# Antibody replacements at a strand face of lipoate–protein ligase

An arginine projected from a β-strand of the target, a lipoate–protein ligase from Sulfolobaceae, and met both chains of the starting antibody Fv. Nearby strands carried a small hydrophobic patch bordered by charged residues. All structures and binding effects described here were predicted by computation, and none was measured.

Target sequence: MDVFKVNLMLCEKVFRSKQGKTVILRVYFDGKIEKVEITGDFFADEKDLEMLEKYLRDLKIPKIEIIGFDPEEILEKIKDCL

Starting Fv: VH: QVQLQESGPGLVKPSETLSLTCTVSGFSVSDDFVHWVRQAPGKGLEWLGVILGVENPNYNTPFTSRLTISVDTSKNQFSLKLSSVTAADTAVYYCARERDAILDHWGQGTLVTVSS VL: EIVLTQSPDFQSVTPKEKVTITCRASQSVIRVLHWYQQKPDQSPKLLIKHATTLESGIPSRFSGSGSGTDFTLTINSLEAEDAATYYCQQSLKEPVTFGQGTKLEIK

Backbone model:
Amino acid sequence: MDVFKVNLMLCEKVFRSKQGKTVILRVYFDGKIEKVEITGDFFADEKDLEMLEKYLRDLKIPKIEIIGFDPEEILEKIKDCL
Amino acid sequence: QVQLQESGPGLVKPSETLSLTCTVSGFSVSDDFVHWVRQAPGKGLEWLGVILGVENPNYNTPFTSRLTISVDTSKNQFSLKLSSVTAADTAVYYCARERDAILDHWGQGTLVTVSS
Amino acid sequence: EIVLTQSPDFQSVTPKEKVTITCRASQSVIRVLHWYQQKPDQSPKLLIKHATTLESGIPSRFSGSGSGTDFTLTINSLEAEDAATYYCQQSLKEPVTFGQGTKLEIK
């Protein structure tokens, strides 16, 4: 994502989860977190991933399980963007 | 200030076990993924495997029956053992640190020759 | 396994020329593709991380582009010290794989 886009700032983190899967985290800001996108080398139900992405805008973790990473690892990386 | 250094015998006889140690500084082996990669003379790079702390390593498929990667956190070291070696295992062996899905720091490499 | 195919395998180049090396992945690696330089008797040195980001301390004549399956390393105004073998590498999915290498020589 080009950092020169009007209205949104992007922070991107790429890391390997403790379970060994590559995770790509993109956090979009406009004074607050507007959008969280999570992609990578992991398996997740689309609805569960969308719920996690939505909760992470408020720095919260829903009660879901995703194969390949612990959602708390995402929260830690989002805090590195702030 | 991140540094990795391979050590071990440079000559190993066929059918024996190749054993190498990587000593690291500037980070803890428990905090970052650490890898072994090798390069046969005049050839490309071949990934062997990875480990995080003392948890289960993951090995490249051709090596799963012969390769052991382990960690000694008290010495800040990790090790490679490759059993039943042949001349095809002659290579420069590198250890490397992974951060952010990047092998960003490498040791200088050590040549291991498998010969009678 | 994700196979990375580089092109060309070898190129003899004149100083100050622009050099382009390509890397094609057998399936998408998104942007988790890196470029390394390796000189004789040395370990690989990271040049470009995550397809496009220049590693600290690497000259700005190096740049990377691409995403998905098609990636390019560019050296603008080649210097004599750039004679080396260049590798692309993906770490999206295990096993970690490398391209076969591109050797650059100076005419």
């Amino acid at each position: 994502m080009d950092v020169f886009k009007v209205n949104l700032m992007l922070c991107e983190k790429v890391f390997r989860s403790k379970q060994g899967k590559t995770v790509i985290l993109r956090v979009y800001f406009d004074g607050k977190i507007e959008k969280v996108e999570i992609t990578g080398d992991f398996f997740a139900d689309e609805k569960d991933l969308e719920m996690l992405e939505k909760y992470l805008r408020d720095l919260k973790i829903p009660k879901i399980e995703i194969i390949g990473f612990d959602p708390e690892e995402i929260l830690e990386k989002i805090k590195d963007c702030l | 200030q991140v540094q990795l250094q391979e050590s071990g015998p440079g000559l190993v006889k066929p059918s024996e076990t190749l054993s190498l140690t990587c000593t690291v500084s500037g980070f803890s082996v428990s905090d970052d993924f650490v890898h072994w990669v090798r390069q046969a003379p005049g050839k490309g790079l071949e990934w062997l495997g990875v480990i995080l702390g003392v948890e289960n390593p993951n090995y490249n498929t051709p090596f799963t029956s012969r390769l052991t990667i382990s960690v000694d956190t008290s010495k800040n070291q990790f090790s490679l053992k490759l059993s039943s070696v042949t001349a095809a295992d002659t290579a420069v062996y590198y250890c490397a640190r992974e951060r952010d899905a990047i092998l960003d720091h490498w040791g200088q490499g050590t040549l291991v020759t498998v010969s009678s | 396994e994700i196979v990375l195919t580089q092109s060309p395998d070898f190129q003899s180049v004149t100083p100050k020329e622009k050099v382009t090396i390509t890397c094609r992945a057998s399936q998408s690696v998104i942007r988790v593709l890196h470029w390394y330089q390796q000189k004789p008797d040395q370990s690989p040195k990271l040049l470009i991380k995550h397809a496009t980001t220049l590693e600290s301390g690497i000259p700005s004549r190096f740049s990377g582009s691409g995403s998905g399956t098609d990636f390019t390393l560019t050296i603008n105004s080649l210097e004599a010290e750039d004679a080396a073998t260049y590798y692309c590498q993906q770490s999206l999915k295990e096993p970690v794989t490398f391209g076969q290498g591109t050797k650059l020589e100076i005419k």

The prefixes H: and L: mark the binder's heavy and light chains, and residues without a prefix belong to the target. Numbering is sequential along each chain and follows no antibody scheme.

At the start, that arginine, Arg16, lay against H:Phe33 and formed salt bridges with H:Glu98 and L:Glu94. The light chain covered Val14, Thr22 and Ile24 and made salt bridges to Glu12 and Asp41.

## Trial 1: H:V50I and L:V96L

H:Val50 in CDR-H2 had no consistent target contact, and L:Val96 in CDR-L3 only grazed Arg16. With both enlarged, the design ranked far better than the start, and both replacements were carried forward.

H:Ile50 now rested against Arg16 and H:Leu52 reached Gly20, while L:Leu96 remained marginal. The added carbons may have improved the fit around the arginine, though neither replacement was tested alone.

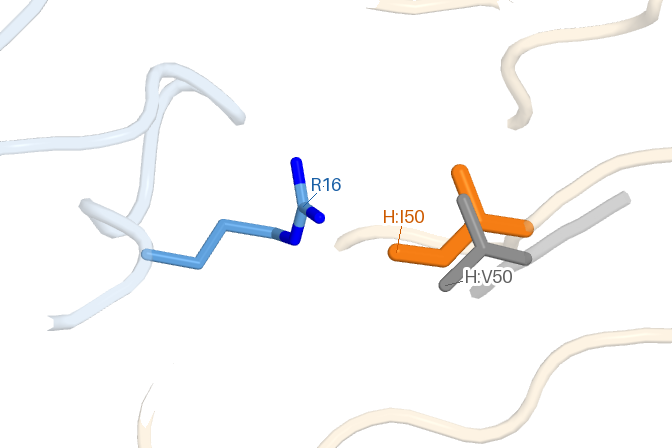
H:V50I beside Arg16, with the old side chain in gray, the new one in orange and the target in blue. Dashes in these pictures mark polar contacts in a single prediction; the text follows the consensus of the predictions, so the two can differ.

## Trial 2: H:G53S and L:L92Y

H:Gly53 in CDR-H2 made no lasting contact, whereas L:Leu92 in CDR-L3 lay against Thr22 and formed a backbone hydrogen bond to it. Predicted affinity increased, making this the best design so far.

L:Tyr92 kept those interactions, extended over Ile24, Gly40 and Asp41, and hydrogen-bonded to the Gly40 backbone. H:Ser53 found no partner. L:Ser91 gained a backbone hydrogen bond to Arg16, while H:Ile50 eased away from Arg16 and L:Val32 from Thr22 and Ile24. The tyrosine's broad ring is a plausible contributor, but its share was not isolated.

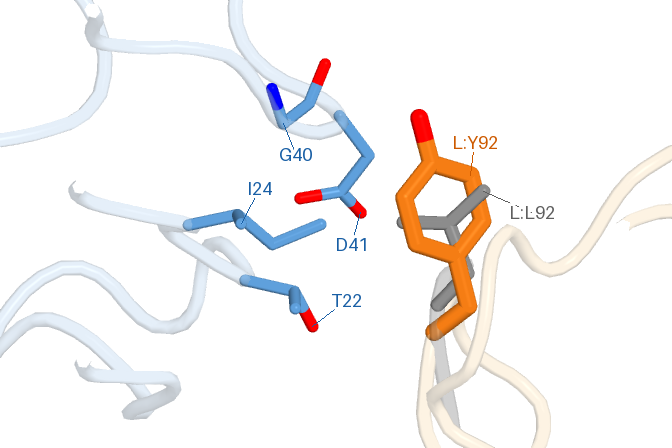
L:L92Y with Thr22, Ile24, Gly40 and Asp41.

## Trial 3: H:E98A and L:S91R

H:Glu98 in CDR-H3 lay along Arg16 in a salt bridge, and L:Ser91 in CDR-L3 made backbone hydrogen bonds to Arg16 and Thr22. The variant scored far below the best design so far.

It could not be placed reliably on the target. Removing an acid while adding a positive charge near Arg16 probably made the site inhospitable to it.

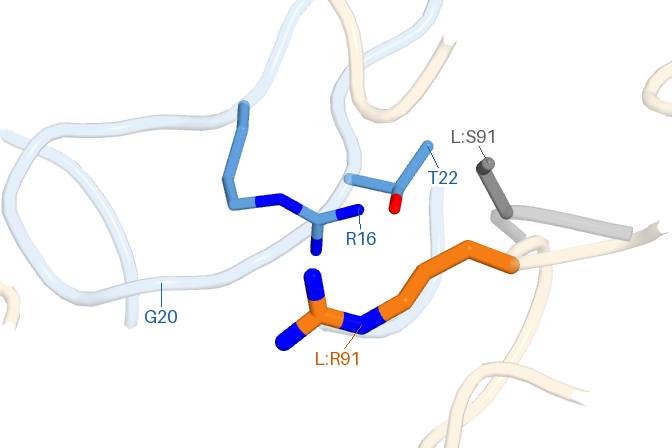
L:S91R laid onto the earlier design's pose, with Arg16, Gly20 and Thr22.

## Trial 4: H:F33Y and H:E98W

H:Phe33 in CDR-H1 and H:Glu98 both pressed against Arg16, the glutamate also pairing with its charge. This combination was predicted to bind far more weakly and was dropped.

No dependable pose emerged. Tryptophan is bulky and neutral, so crowding and loss of the salt bridge are both plausible, and the tyrosine's effect remained unknown.

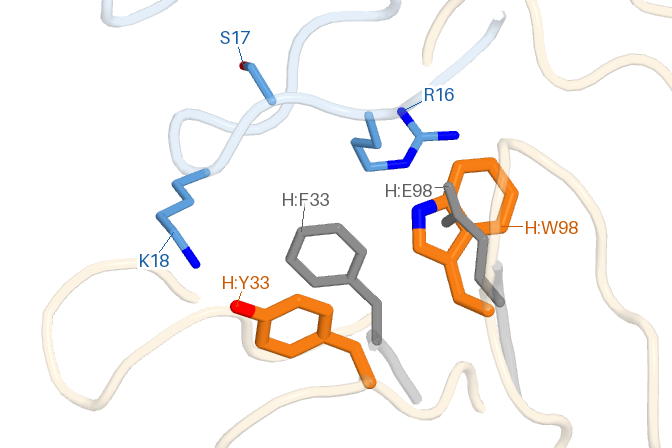
H:F33Y and H:E98W overlaid on the earlier pose, near Arg16, Ser17 and Lys18.

## Trial 5: H:F33I and L:S91F

These replacements took away the H:Phe33 ring beside Arg16 and put a ring at L:Ser91, whose backbone bonded to Arg16 and Thr22. The result ranked far lower and was discarded.

H:Ile33 made no stable contact. L:Phe91 leaned on Arg16 but kept only the Thr22 hydrogen bond, and L:Ile30 left Ile24. New contacts from L:Val32 and a salt bridge from L:Glu94 to Arg16 apparently could not offset these losses.

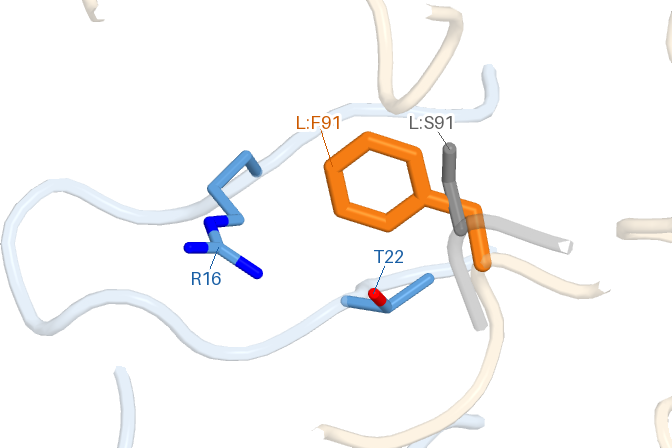
L:S91F with Arg16 and Thr22.

## Trial 6: H:E98M

H:Glu98, the salt-bridge partner of Arg16, was replaced alone by methionine, which has similar length but no charge. Predicted affinity decreased sharply, so the glutamate stayed.

The modelled complex was too uncertain to interpret. Still, this trial isolated the position, and it suggests that Arg16 needed the carboxylate more than a side chain of matching size.

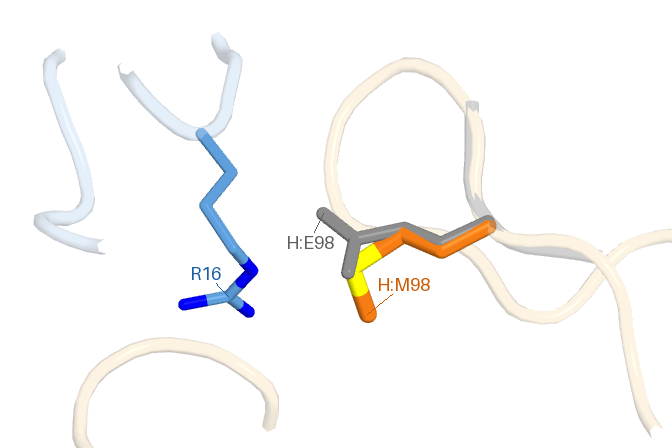
H:E98M superimposed on the earlier pose beside Arg16.

## Trial 7: H:E98N and H:D100K

Two CDR-H3 acids changed together: H:Glu98, paired with Arg16, and H:Asp100, paired with Lys77 on a target helix. The variant ranked far worse and was not kept.

Its placement was unreliable. Asparagine cannot form a salt bridge, and the new lysine could repel Lys77, so both charge pairs were probably lost.

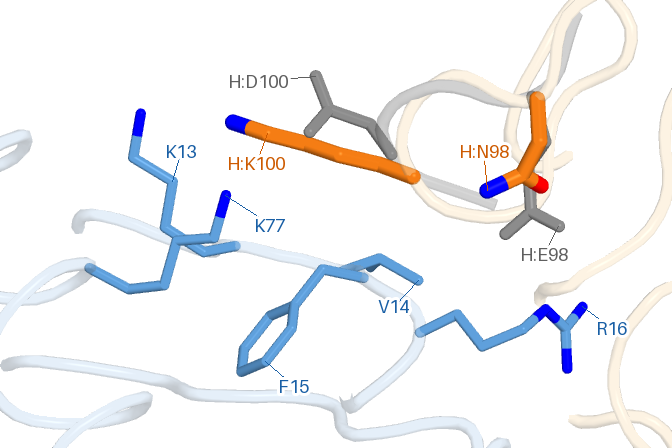
H:D100K and H:E98N laid onto the earlier pose, with Lys13 through Arg16 and Lys77.

## Trial 8: L:V32S

L:Val32 in CDR-L1 sat against Val14 in the hydrophobic patch. With serine there, the design scored far below the best design so far, and valine was retained.

There was no trustworthy pose to inspect. A smaller, polar side chain would probably cover the patch poorly and leave a hydroxyl without a partner.

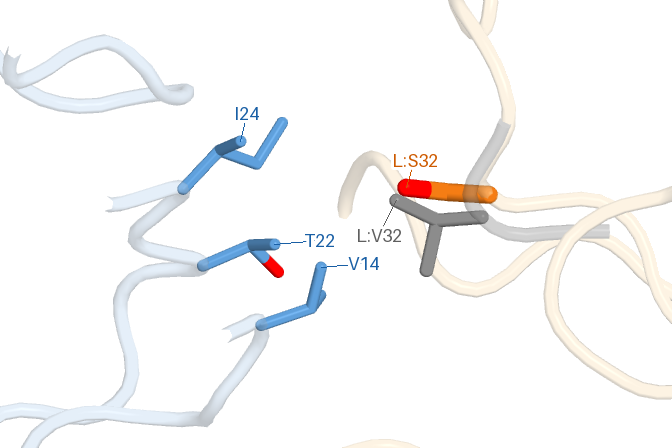
L:V32S placed on the earlier pose, with Val14, Thr22 and Ile24.

## Trial 9: H:L52Y and H:D100A

H:Leu52 in CDR-H2 covered Gly20, and H:Asp100 formed the salt bridge to Lys77. Binding was predicted to be far weaker, and neither replacement was kept.

H:Tyr52 touched both Arg16 and Gly20, and L:Glu94 paired with Arg16, but H:Ala100 only brushed Val14 and Phe15, and L:Tyr92 lost Ile24. The missing Lys77 bridge, the larger ring or both may have been responsible.

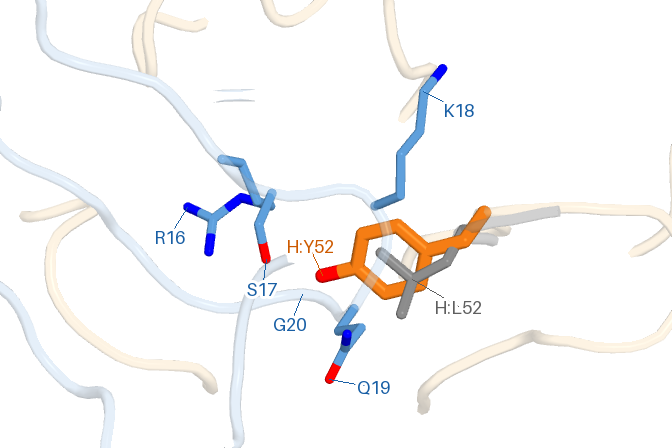
H:L52Y alongside the stretch from Arg16 to Gly20.

## Trial 10: H:N56D and L:S91L

H:Asn56 in CDR-H2 had no regular target partner, while L:Ser91 made its two backbone hydrogen bonds. This pair ranked lower than the best design so far and was set aside.

H:Asp56 remained out of contact. L:Leu91 and H:Ala101 both met Arg16, but the backbone bond to that arginine disappeared, as did the packing of L:Tyr92 against Thr22. As with phenylalanine, bulk at L:91 may have disturbed the loop's fit.

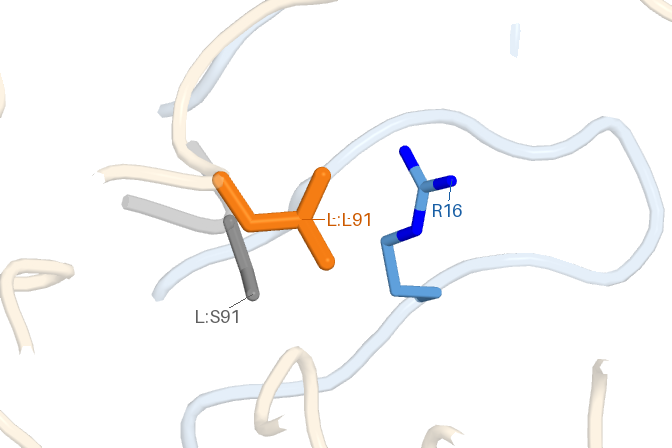
L:S91L next to Arg16.

## Trial 11: H:L52Q

H:Leu52, which lay over Gly20, became a polar glutamine. This single replacement caused a large decrease in predicted affinity and was rejected.

H:Gln52 left Gly20 and merely skimmed Lys18, although H:Ile50 and L:Glu94 gained contacts with Arg16. Glycine leaves its backbone exposed, and a nonpolar side chain probably covered that surface better than an amide that favors water.

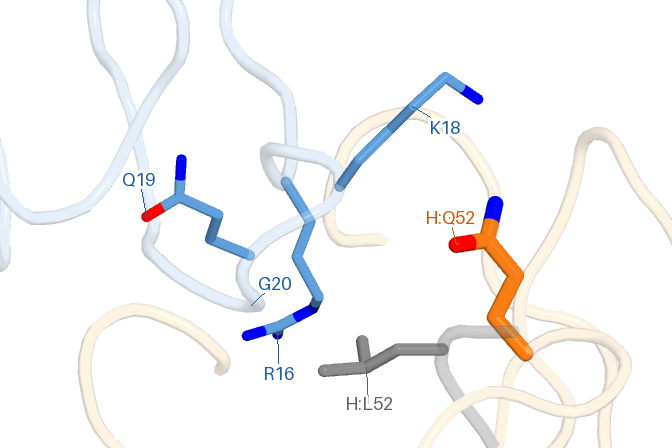
H:L52Q with Arg16, Lys18, Gln19 and Gly20.

## Trial 12: H:F33Y and L:V32F

H:Phe33 flanked Arg16 and L:Val32 touched Val14. Enlarging both gave a design that ranked worse and was not carried forward.

The Fv adopted a different pose. H:Tyr33 contacted Tyr55, Asp58 and Lys60, with a hydrogen bond to Asp58, while L:Phe32 met Leu59 and Leu82. The original site may have lacked room for one or both side chains.

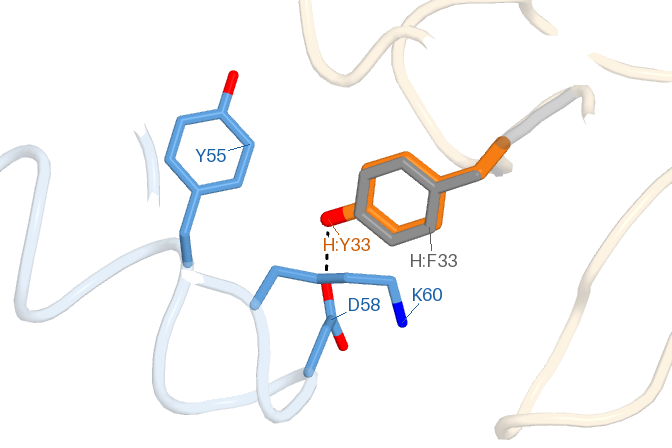
H:F33Y with Tyr55, Asp58 and Lys60, the old binder laid onto the new pose.

## Trial 13: H:I50E and L:K93R

H:Ile50 was only lightly in touch with Arg16, as L:Lys93 in CDR-L3 was with Thr22 and Asp41. The variant scored far below the best design so far, which stood.

Both new residues nevertheless formed salt bridges, H:Glu50 with Arg16 and L:Arg93 with Asp41. Meanwhile H:Leu52 moved from Gly20 to Lys18, L:Ser91 lost its bond to Arg16, and L:Tyr92 lost Ile24. These shifts, perhaps with the cost of burying another acid, seem to have outweighed the new pairs.

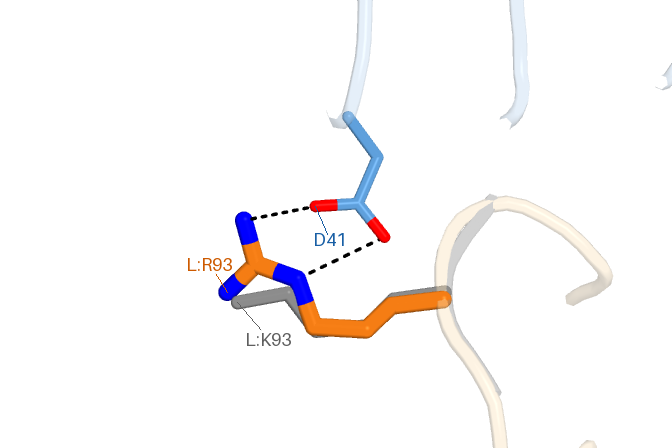
L:K93R beside Asp41.

## Trial 14: H:F33L and L:S91N

Leucine replaced the H:Phe33 ring against Arg16, and asparagine replaced L:Ser91, the backbone partner of Arg16 and Thr22. The design was predicted to bind much more weakly and was dropped.

H:Leu33 still touched Arg16, and L:Asn91 kept both backbone bonds and added a hydrogen bond to the arginine. The bridge from H:Asp100 to Lys77 was lost, but otherwise the contacts do little to explain so large a fall.

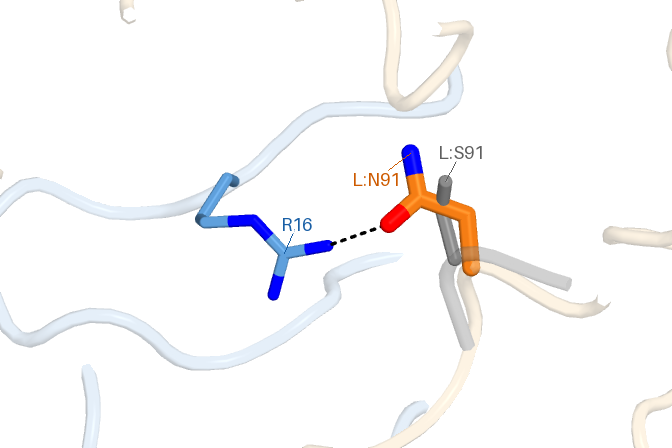
L:S91N with Arg16.

## Trial 15: L:I30Y and L:Y92L

L:Ile30 in CDR-L1 touched Ile24, and L:Tyr92, here returned to leucine, spanned Thr22, Ile24, Gly40 and Asp41. The ranking was essentially unchanged, and the best design so far was retained.

L:Tyr30 met Ile24, while L:Leu92 held only Thr22. L:Val32 gained Ile24 and L:Glu94 paired with Arg16, which lost its bond to L:Ser91. Gains and losses may have cancelled, or neither replacement mattered much.

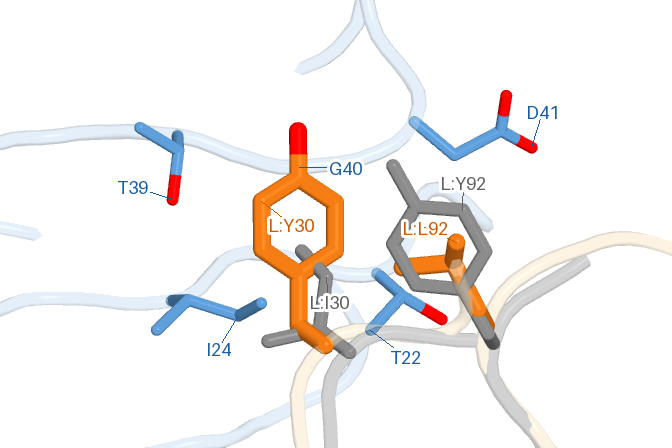
L:Y92L and L:I30Y with Thr22, Ile24, Thr39, Gly40 and Asp41.

## Trial 16: H:F33P and L:H50D

H:Phe33 bordered Arg16, and L:His50 in CDR-L2 rested on Val14. After their replacement the design ranked far lower, so both rings stayed.

Neither H:Pro33 nor L:Asp50 kept a regular contact, though L:Glu94 bridged to Arg16. Losing packing on both chains is the likely cause, and proline may also have strained its loop.

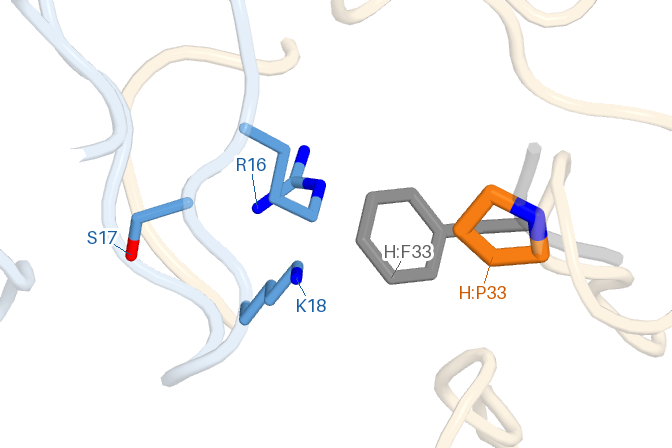
H:F33P near Arg16, Ser17 and Lys18.

## Trial 17: L:I30D

L:Ile30, in contact with Ile24, was exchanged for a negatively charged aspartate. The variant was predicted to bind more tightly than the best design so far, and the replacement was kept.

L:Asp30 still touched Ile24 and formed a salt bridge with Arg26. L:Arg31 settled against Glu12 and L:Val32 against Ile24, while L:Tyr92 lost its packing with Thr22. The new charge pair probably outweighed the aspartate's closeness to the like-charged Glu12.

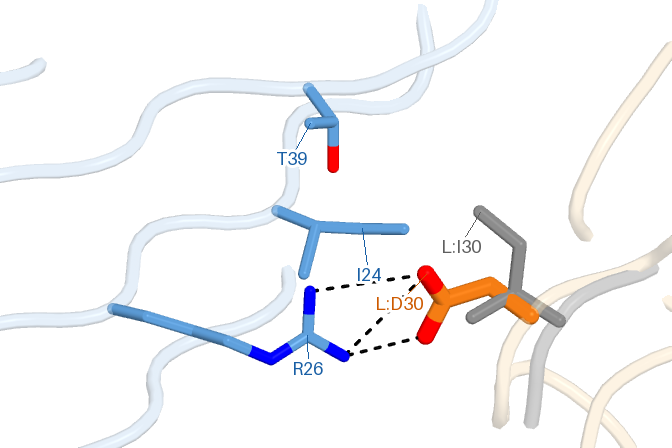
L:I30D with Ile24, Arg26 and Thr39.

## The resulting design

The design from trial 17 was the best overall and ranked far better than the start. It carried H:V50I, H:G53S, L:I30D, L:L92Y and L:V96L, and its interface was predicted with confidence.

Final Fv: VH: QVQLQESGPGLVKPSETLSLTCTVSGFSVSDDFVHWVRQAPGKGLEWLGIILSVENPNYNTPFTSRLTISVDTSKNQFSLKLSSVTAADTAVYYCARERDAILDHWGQGTLVTVSS VL: EIVLTQSPDFQSVTPKEKVTITCRASQSVDRVLHWYQQKPDQSPKLLIKHATTLESGIPSRFSGSGSGTDFTLTINSLEAEDAATYYCQQSYKEPLTFGQGTKLEIK

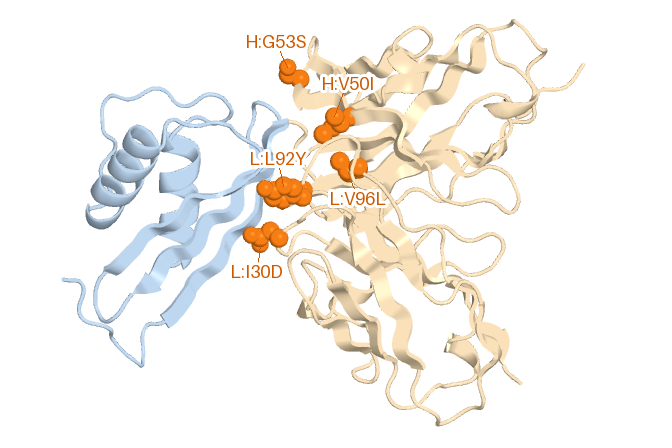
The whole final complex, with the target in pale blue, the binder in pale orange and side chains that differ from the start as orange spheres.

## What this target wants from a binder

Around Arg16, the predictions favored glutamate at H:98, phenylalanine at H:33 and a small serine at L:91. The case for the glutamate was the most direct, since the other two were only changed alongside a second position. Single replacements also supported nonpolar side chains at H:52, over Gly20, and at L:32, over Val14 and Ile24, as well as aspartate at L:30 facing Arg26.

With less direct support, the favored interface paired H:Asp100 with Lys77 and L:Arg31 with Glu12, and set L:His50 on Val14 and L:Tyr92 across Ile24, Gly40 and Asp41. Backbone hydrogen bonds joined CDR-L3 to Arg16 and Thr22, and H:Ser30 to Lys18.

The predictions disfavored designs that removed the CDR-H3 acids, enlarged L:91, or put polar residues at H:52 or L:32. Extra salt bridges were no guarantee of higher predicted affinity, as those from H:Glu50 or L:Glu94 to Arg16 appeared in several poorly ranked variants. The added charge that was favored met an opposite charge at the edge of the site and left the contacts around Arg16 intact.